# Designing a minibinder for a Sporosarcina HNH protein

The target is an HNH endonuclease signature motif containing protein from unclassified Sporosarcina.

Target sequence: MRQCRHPSCRVLIPFTDTYCERHIRTVNQSYDKAKQRSNPVYAAFYQTTAWRNTRKVALMRDDWLCQHCLNKGKHKTAEMVDHIIPTLVDWEKRLELDNLQSLCNACHNKKTAKDVSKYRKSPPGAF

Starting binder: NELLEELEKLLRKIFGEEKAKKIMKKYYELVKKLGPKKGEIFMKQVIKVVRKMAKRGASPEEIEEFLEKFPKPVERIYQ

Predicted starting complex, target first:
């Protein structure tokens, strides 16, 4: 067991997690807000034809199934396409198919929280 | 129409006739809305995934969840 990494939170959580359920939501909201503030081109990217076409190719490659659930032997419909290395970390990989994976929302939320912890030289709220 | 019949046969095996008919009513309306070219692409993808899920041992509940959710992202892409 480990303590939730959110400041002043003392909730105990499994070692495989970084934040408790409440603070996963808070961290994801702060991360999204920081992305909007730091790069206006970021918001426009997701509306481009290049992104829409690449997203479609990734979904078709992944059979529209969450790849993390599939690795666990479960078949869950994908709800989004995730950047394995986030665009804030490496913008040049934003259209690389090998950097894309189809995920359900639950797996995306867990992956986002792990990314925040992994790349936390700029901690949540500091974006 | 041939792809709609193919899907219905597949769903009857998975869910039985009554539930297959309910799901197919939804898919008939979606294909009508998409038109012949987009409808064909849509139906080929649905059939492909459902067959793969069944072959991999996906439960009827997992397949039903896919059938409910799949049309939303595809409609946006092909509209």
């Amino acid at each position: 067991m480990r303590q939730c990494r959110h400041p002043s939170c003392r909730v105990l959580i499994p070692f495989t997690d970084t934040y408790c359920e409440r603070h996963i939501r808070t961290v994801n909201q702060s991360y999204d807000k920081a992305k909007q503030r730091s790069n206006p081109v970021y918001a426009a990217f997701y509306q481009t034809t290049a992104w829409r076409n690449t997203r479609k190719v990734a979904l078709m490659r992944d059979d529209w199934l969450c790849q993390h659930c599939l690795n666990k032997g479960k078949h869950k419909t994908a709800e989004m396409v995730d950047h394995i290395i986030p665009t804030l970390v490496d913008w040049e990989k934003r259209l690389e198919l090998d950097n894309l994976q189809s995920l359900c929302n639950a797996c995306h939320n867990k992956k986002t929280a792990k990314d925040v912890s992994k790349y936390r030289k700029s901690p949540p709220g500091a974006f | 129409n041939e792809l709609l019949e193919e899907l219905e046969k597949l769903l009857r095996k998975i869910f039985g006739e009554e539930k297959a008919k309910k799901i197919m009513k939804k898919y008939y309306e979606l294909v009508k809305k998409l038109g012949p070219k987009k409808g064909e692409i849509f139906m080929k993808q649905v059939i492909k995934v459902v067959r793969k899920m069944a072959k991999r041992g996906a439960s009827p509940e997992e397949i039903e969840e896919f059938l409910e959710k799949f049309p939303k992202p595809v409609e946006r892409i092909y509209q």

All structures and outcomes described here are a model's predictions, unverified by experiment.

## Trial 1: K37I

Q: What does K37I, in the binder's third helix, do to the starting design?

A: It ranks about the same, so the starting design remains the current lead. Neither lysine nor isoleucine makes lasting contact with the target here.

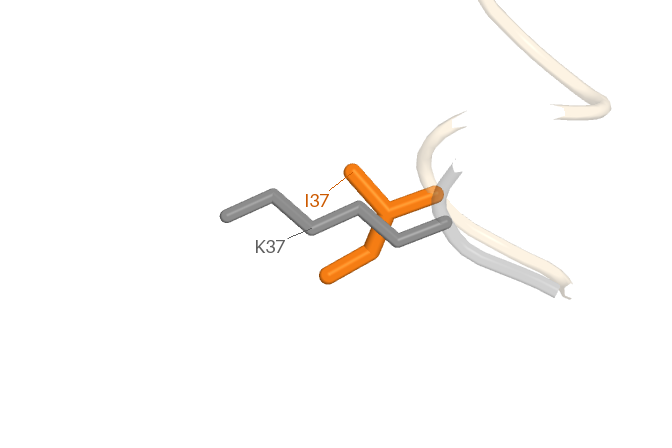
K37I has no target residue near enough to draw; close-ups show the old side chain in gray, the new in orange and target residues in blue. Dashes in these pictures mark polar contacts in a single prediction; the text goes by what most predictions agree on, which may be fewer bonds.

## Trial 2: R56V, F66H, I77K

Q: How does R56V in helix 3 fare alongside F66H and I77K in helix 4?

A: The trio ranks lower and is dropped. In the current lead, binder Arg56 forms a salt bridge with target Asp63, binder Phe66 grazes the surface, and binder Ile77 rests against target Lys56 and Trp64. The model cannot place the variant reliably, and no single replacement can be blamed.

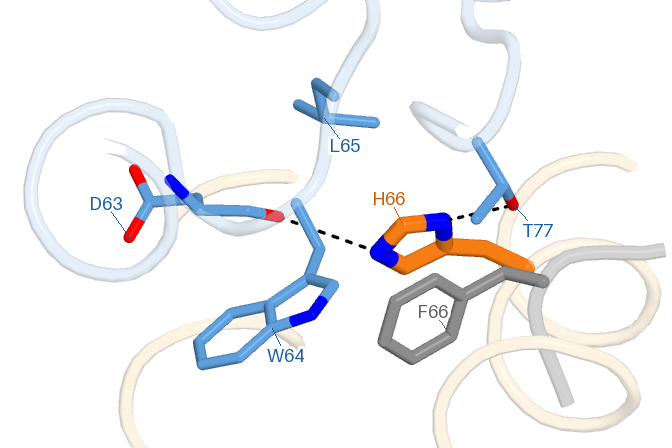
F66H beside target Asp63, Trp64, Leu65 and Thr77.

## Trial 3: V49I

Q: What happens when V49I adds a carbon in helix 3?

A: The prediction hardly moves, and valine stays. Isoleucine keeps valine's contact with target Asp63 and also reaches Trp64, but the binder shifts and its Ile77 leaves target Lys56. Gain and loss may cancel.

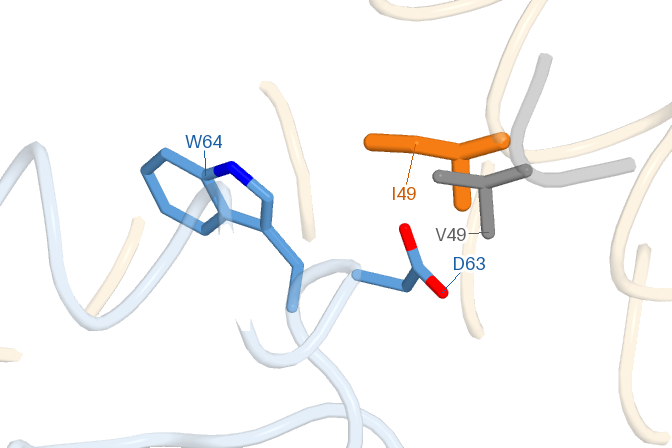
V49I with target Asp63 and Trp64.

## Trial 4: E62D, K69F, I77L

Q: What comes of combining E62D, K69F and I77L in helix 4?

A: The variant comes out far behind in the prediction, with no dependable placement. Binder Glu62 originally hydrogen-bonds to the backbone of target His75, and binder Lys69 pairs with target Glu79. Shortening the first, removing the second's charge or reshaping binder Ile77 against target Trp64 could each contribute.

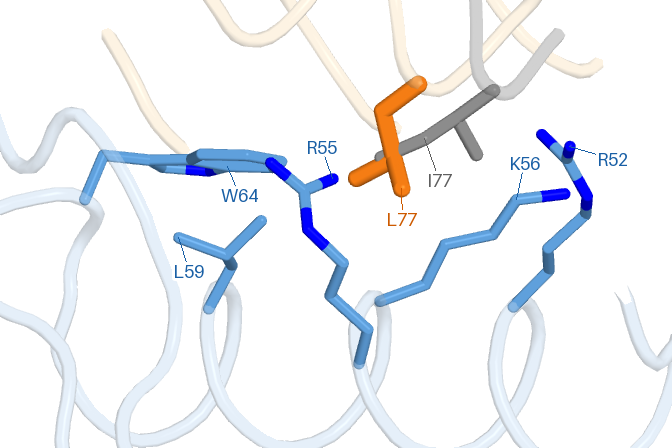
I77L near target Arg55, Lys56, Leu59 and Trp64.

## Trial 5: V49K, A58L, E62S

Q: How about V49K and E62S, with A58L in the loop between their helices?

A: This design is far less likely to bind, by the model. Binder Val49 had touched target Asp63, while binder Ala58 and Glu62 lay against target His75. Disturbing that histidine's surroundings is a plausible cause, but the new arrangement is uncertain and the effects cannot be separated.

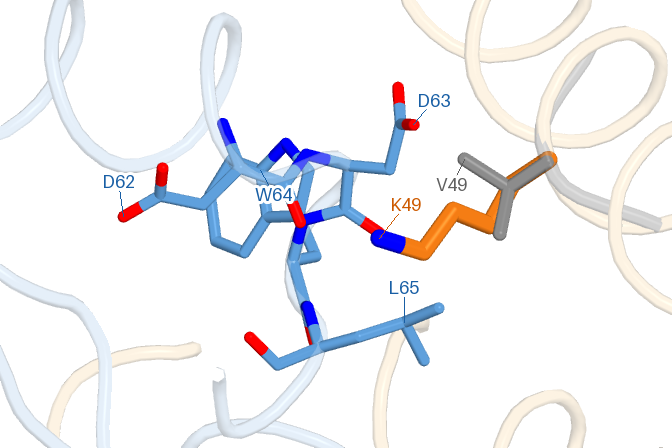
V49K laid onto the earlier pose, with target Asp62, Asp63, Trp64 and Leu65.

## Trial 6: I77V

Q: Does shortening a helix 4 side chain through I77V matter?

A: The two designs rank roughly level, so isoleucine is retained. The binder repositions, with valine meeting target Arg55 instead of Lys56 and Trp64, and binder Pro73 also leaving that tryptophan. These contacts do not explain the tie.

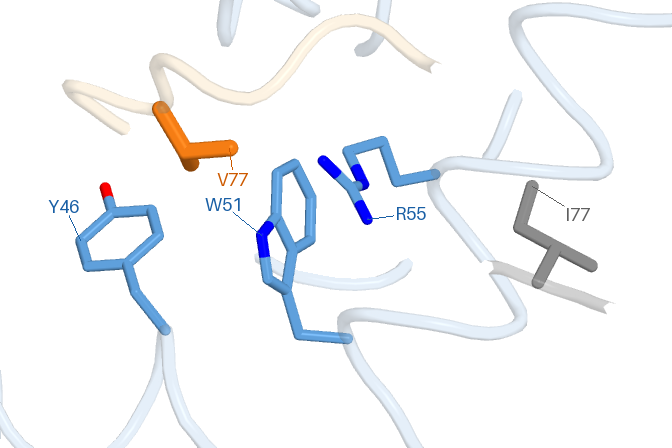
I77V with the old binder laid onto the new pose, near target Tyr46, Trp51 and Arg55.

## Trial 7: F66S

Q: What follows when F66S exchanges a ring in helix 4 for a small polar group?

A: Binding is predicted to be far worse. Binder Phe66 only brushes target Asp63, Trp64, Leu65 and Thr77, yet with serine the model finds no convincing fit. Direct contacts explain little; the ring's bulk may support the binder's own helices.

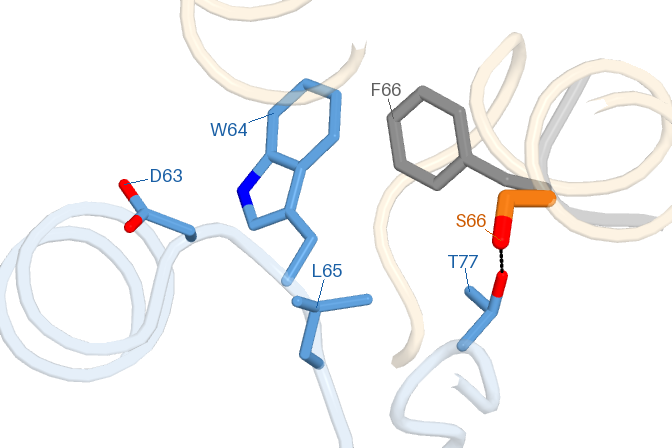
F66S facing target Asp63, Trp64, Leu65 and Thr77.

## Trial 8: E62L

Q: What does E62L do on its own?

A: It ranks far lower, and the binder's position becomes unclear. Binder Glu62 leans on target His75 and hydrogen-bonds to its backbone. Leucine's side chain cannot make that bond, which probably accounts for some of the drop.

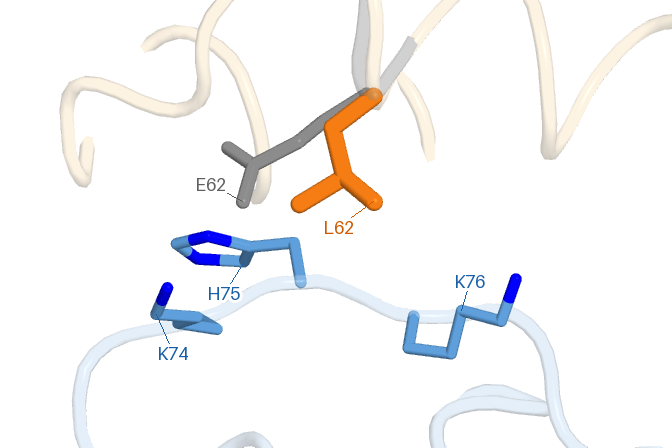
E62L laid onto the earlier pose, with target Lys74, His75 and Lys76.

## Trial 9: R56T

Q: How does R56T, at the end of helix 3, compare?

A: It comes out ahead in the prediction and becomes the current lead. Arginine formed a salt bridge with target Asp63 and touched His75; threonine instead hydrogen-bonds to that histidine. A short polar partner seems to suit this spot, even though binder Glu65 loses a hydrogen bond to target Thr77.

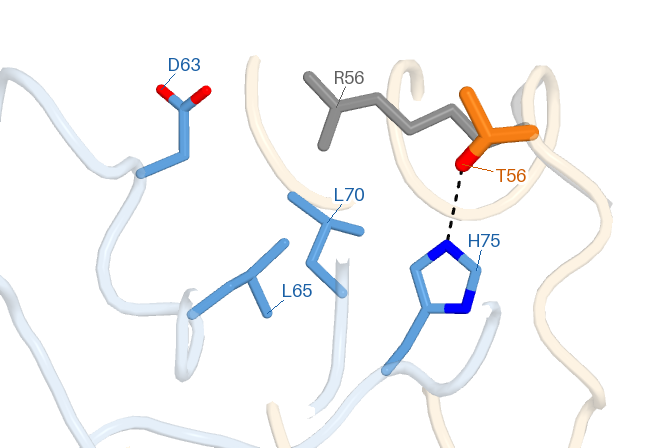
R56T among target Asp63, Leu65, Leu70 and His75.

## Trial 10: V49T

Q: With Thr56 in the binder, what does V49T do?

A: The design ranks far higher and takes over as the current lead. Valine lay against target Asp63 and Leu65. Threonine, similar in shape, keeps the leucine contact and hydrogen-bonds to the aspartate's backbone, likely satisfying a polar group that valine could only cover. Binder Phe66 also settles against target Thr77.

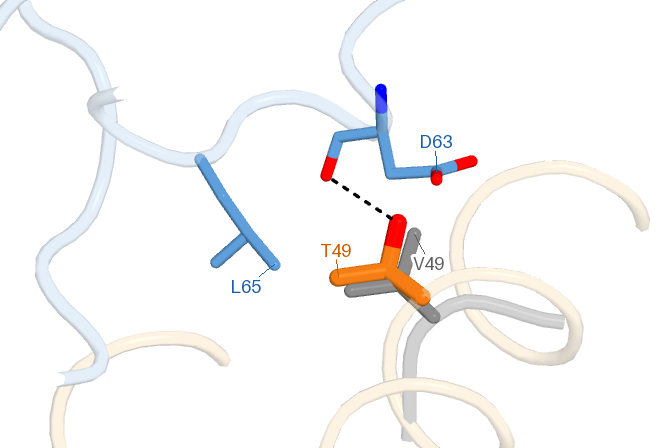
V49T with target Asp63 and Leu65.

## Trial 11: A58E

Q: What if A58E puts an acid in the binder's loop?

A: The model makes this variant far less likely to bind, and alanine stays. Its methyl group sits against target His75, where a long, charged side chain may not fit, though no trustworthy structure of the new complex confirms this.

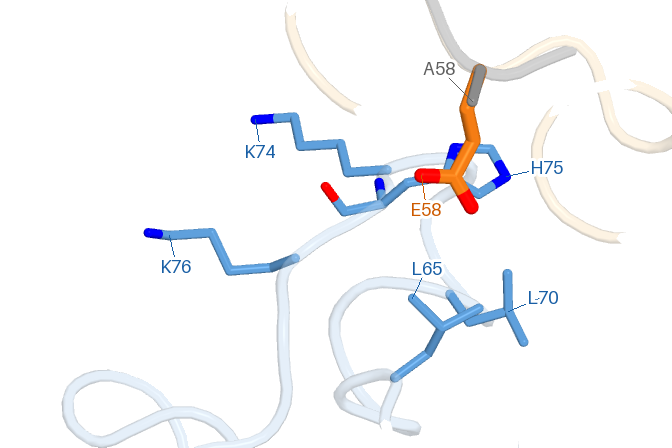
A58E laid onto the earlier pose, near target Leu65, Leu70, Lys74, His75 and Lys76.

## Trial 12: F66H

Q: How does F66H fare as a lone replacement?

A: There is little difference in rank, and the current lead keeps phenylalanine. Histidine preserves the contact with target Thr77 and adds a hydrogen bond to it. Set beside the earlier serine result, this suggests that a ring matters more here than an extra bond.

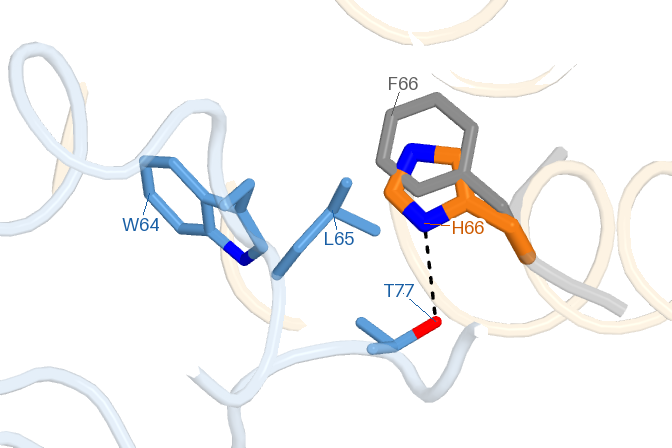
F66H with target Trp64, Leu65 and Thr77.

## Trial 13: E65K, V74A, Y78F

Q: What results from E65K, V74A and Y78F together in helix 4?

A: They are predicted to bind better, and all three enter the current lead. Binder Tyr78 had only skimmed target Lys56, whereas phenylalanine nestles against both Lys56 and Trp64. Binder position 65 gives up its salt bridge to target Lys76, and binder Pro73 and Ala74 largely withdraw from target Trp64. Meanwhile, binder Gln45 and Thr49 gain packing against target Met60 and Asp63, respectively. The more hydrophobic ring may help, but its share is not isolated.

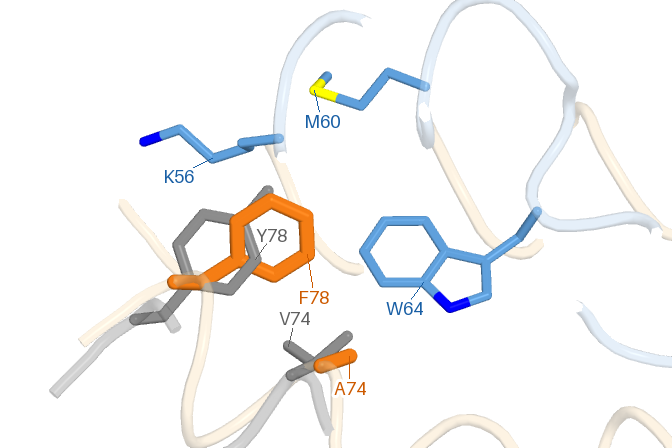
Y78F and V74A near target Lys56, Met60 and Trp64.

## Trial 14: K9R

Q: Does K9R, in helix 1, change anything?

A: The ranking is essentially unchanged, and the replacement is not kept. Both side chains are positive, and neither steadily engages the target.

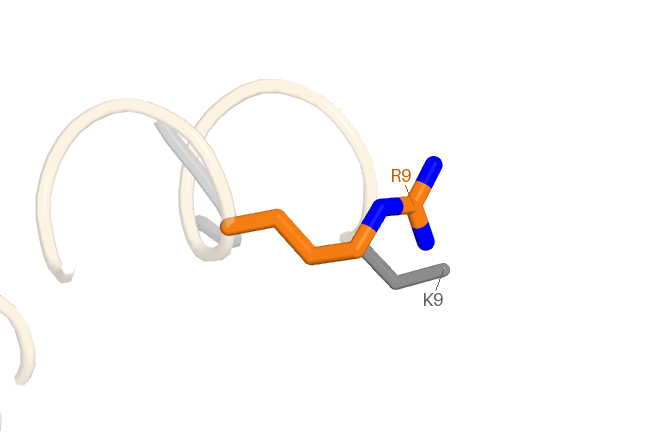
K9R, with no target residue close enough to show.

## Trial 15: I77W

Q: What is the effect of a large aromatic side chain, through I77W?

A: It falls behind the current lead in the prediction. Tryptophan keeps isoleucine's contacts with target Lys56 and Trp64 and adds Met60, while binder Lys52 and Pro73 gain contacts too. However, binder Gln45, Thr49 and Phe78 lose packing against target Met60, Asp63 and Lys56, respectively. The bulky ring may displace more useful interactions.

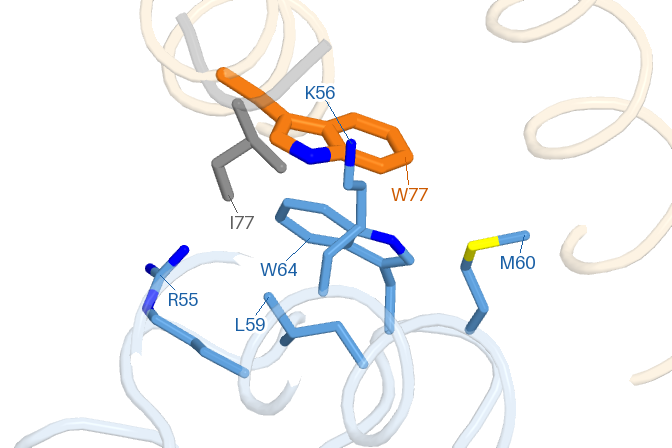
I77W among target Arg55, Lys56, Leu59, Met60 and Trp64.

## Trial 16: E62M

Q: Where does E62M, with its flexible, nonpolar side chain, land?

A: It ranks lower. Binder Glu62 now hydrogen-bonds to both the backbone and side chain of target His75. Methionine makes neither bond and scarcely reaches the histidine, which probably explains the loss.

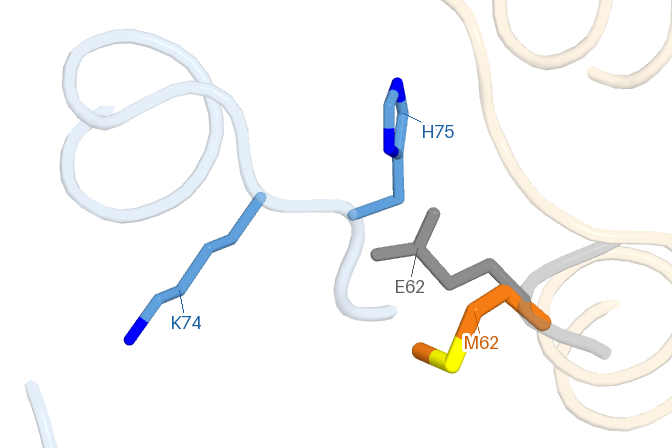
E62M beside target Lys74 and His75.

## Trial 17: A58I

Q: How does the binder's loop respond to A58I?

A: Predicted binding is far worse. Alanine's contact with target His75 gives way to a complex the model cannot resolve. Since hydrophobic isoleucine and charged glutamate both fare badly, size looks like the common problem.

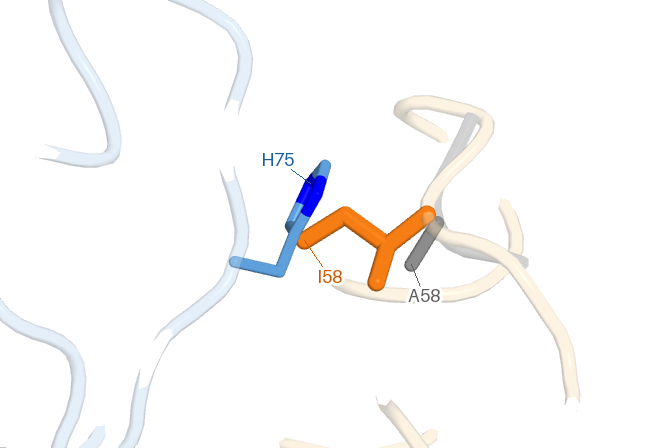
A58I laid onto the earlier pose, with target His75.

## Trial 18: E62Q

Q: What about E62Q, which exchanges the acid for an amide?

A: The variant is less likely to bind, by the model, so glutamate remains. Glutamine still touches target His75 but loses the hydrogen bonds, suggesting that the carboxylate matters beyond its shape.

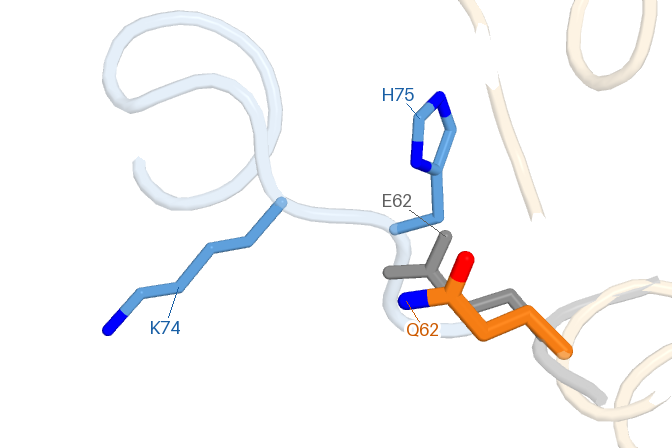
E62Q next to target Lys74 and His75.

## The final design

The best design comes from trial 13. It carries V49T, R56T, E65K, V74A and Y78F, ranks far higher than the start, and has a confidently predicted interface.

Final sequence: NELLEELEKLLRKIFGEEKAKKIMKKYYELVKKLGPKKGEIFMKQVIKTVRKMAKTGASPEEIEKFLEKFPKPAERIFQ

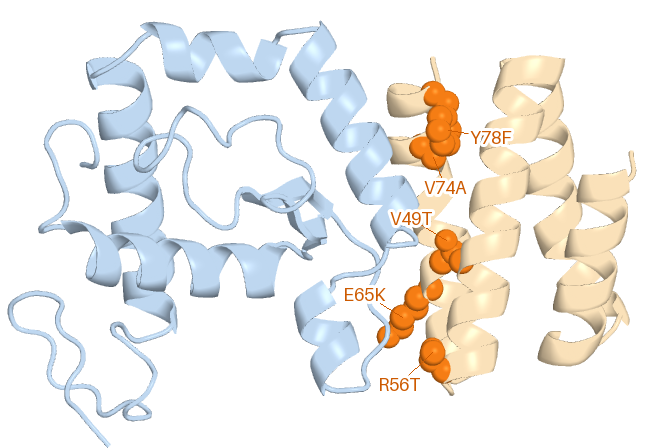
The final complex, with the target pale blue, the binder pale orange and side chains that differ from the start as orange spheres.

## What does this target want from a binder?

The predictions favor short hydrogen-bonding side chains on binder helix 3: Thr49 for the backbone of target Asp63, and Thr56 for target His75. Around that histidine, they also favor a small alanine at binder position 58 and glutamate at 62. Binder position 66 appears to need bulk, which phenylalanine or histidine can supply.

Hydrophobic contacts carry much of the remaining modelled interface. Binder Phe70, Ile77 and Phe78 gather around target Trp64, and binder Met53 meets target Leu65 and His75. Binder Lys48 and Lys69 add salt bridges to target Asp63 and Glu79, respectively. Of these binder residues, only Ile77 is tested alone.

The predictions argue against enlarging binder Ala58, replacing its Glu62, shrinking its Phe66 to serine or putting tryptophan at its position 77.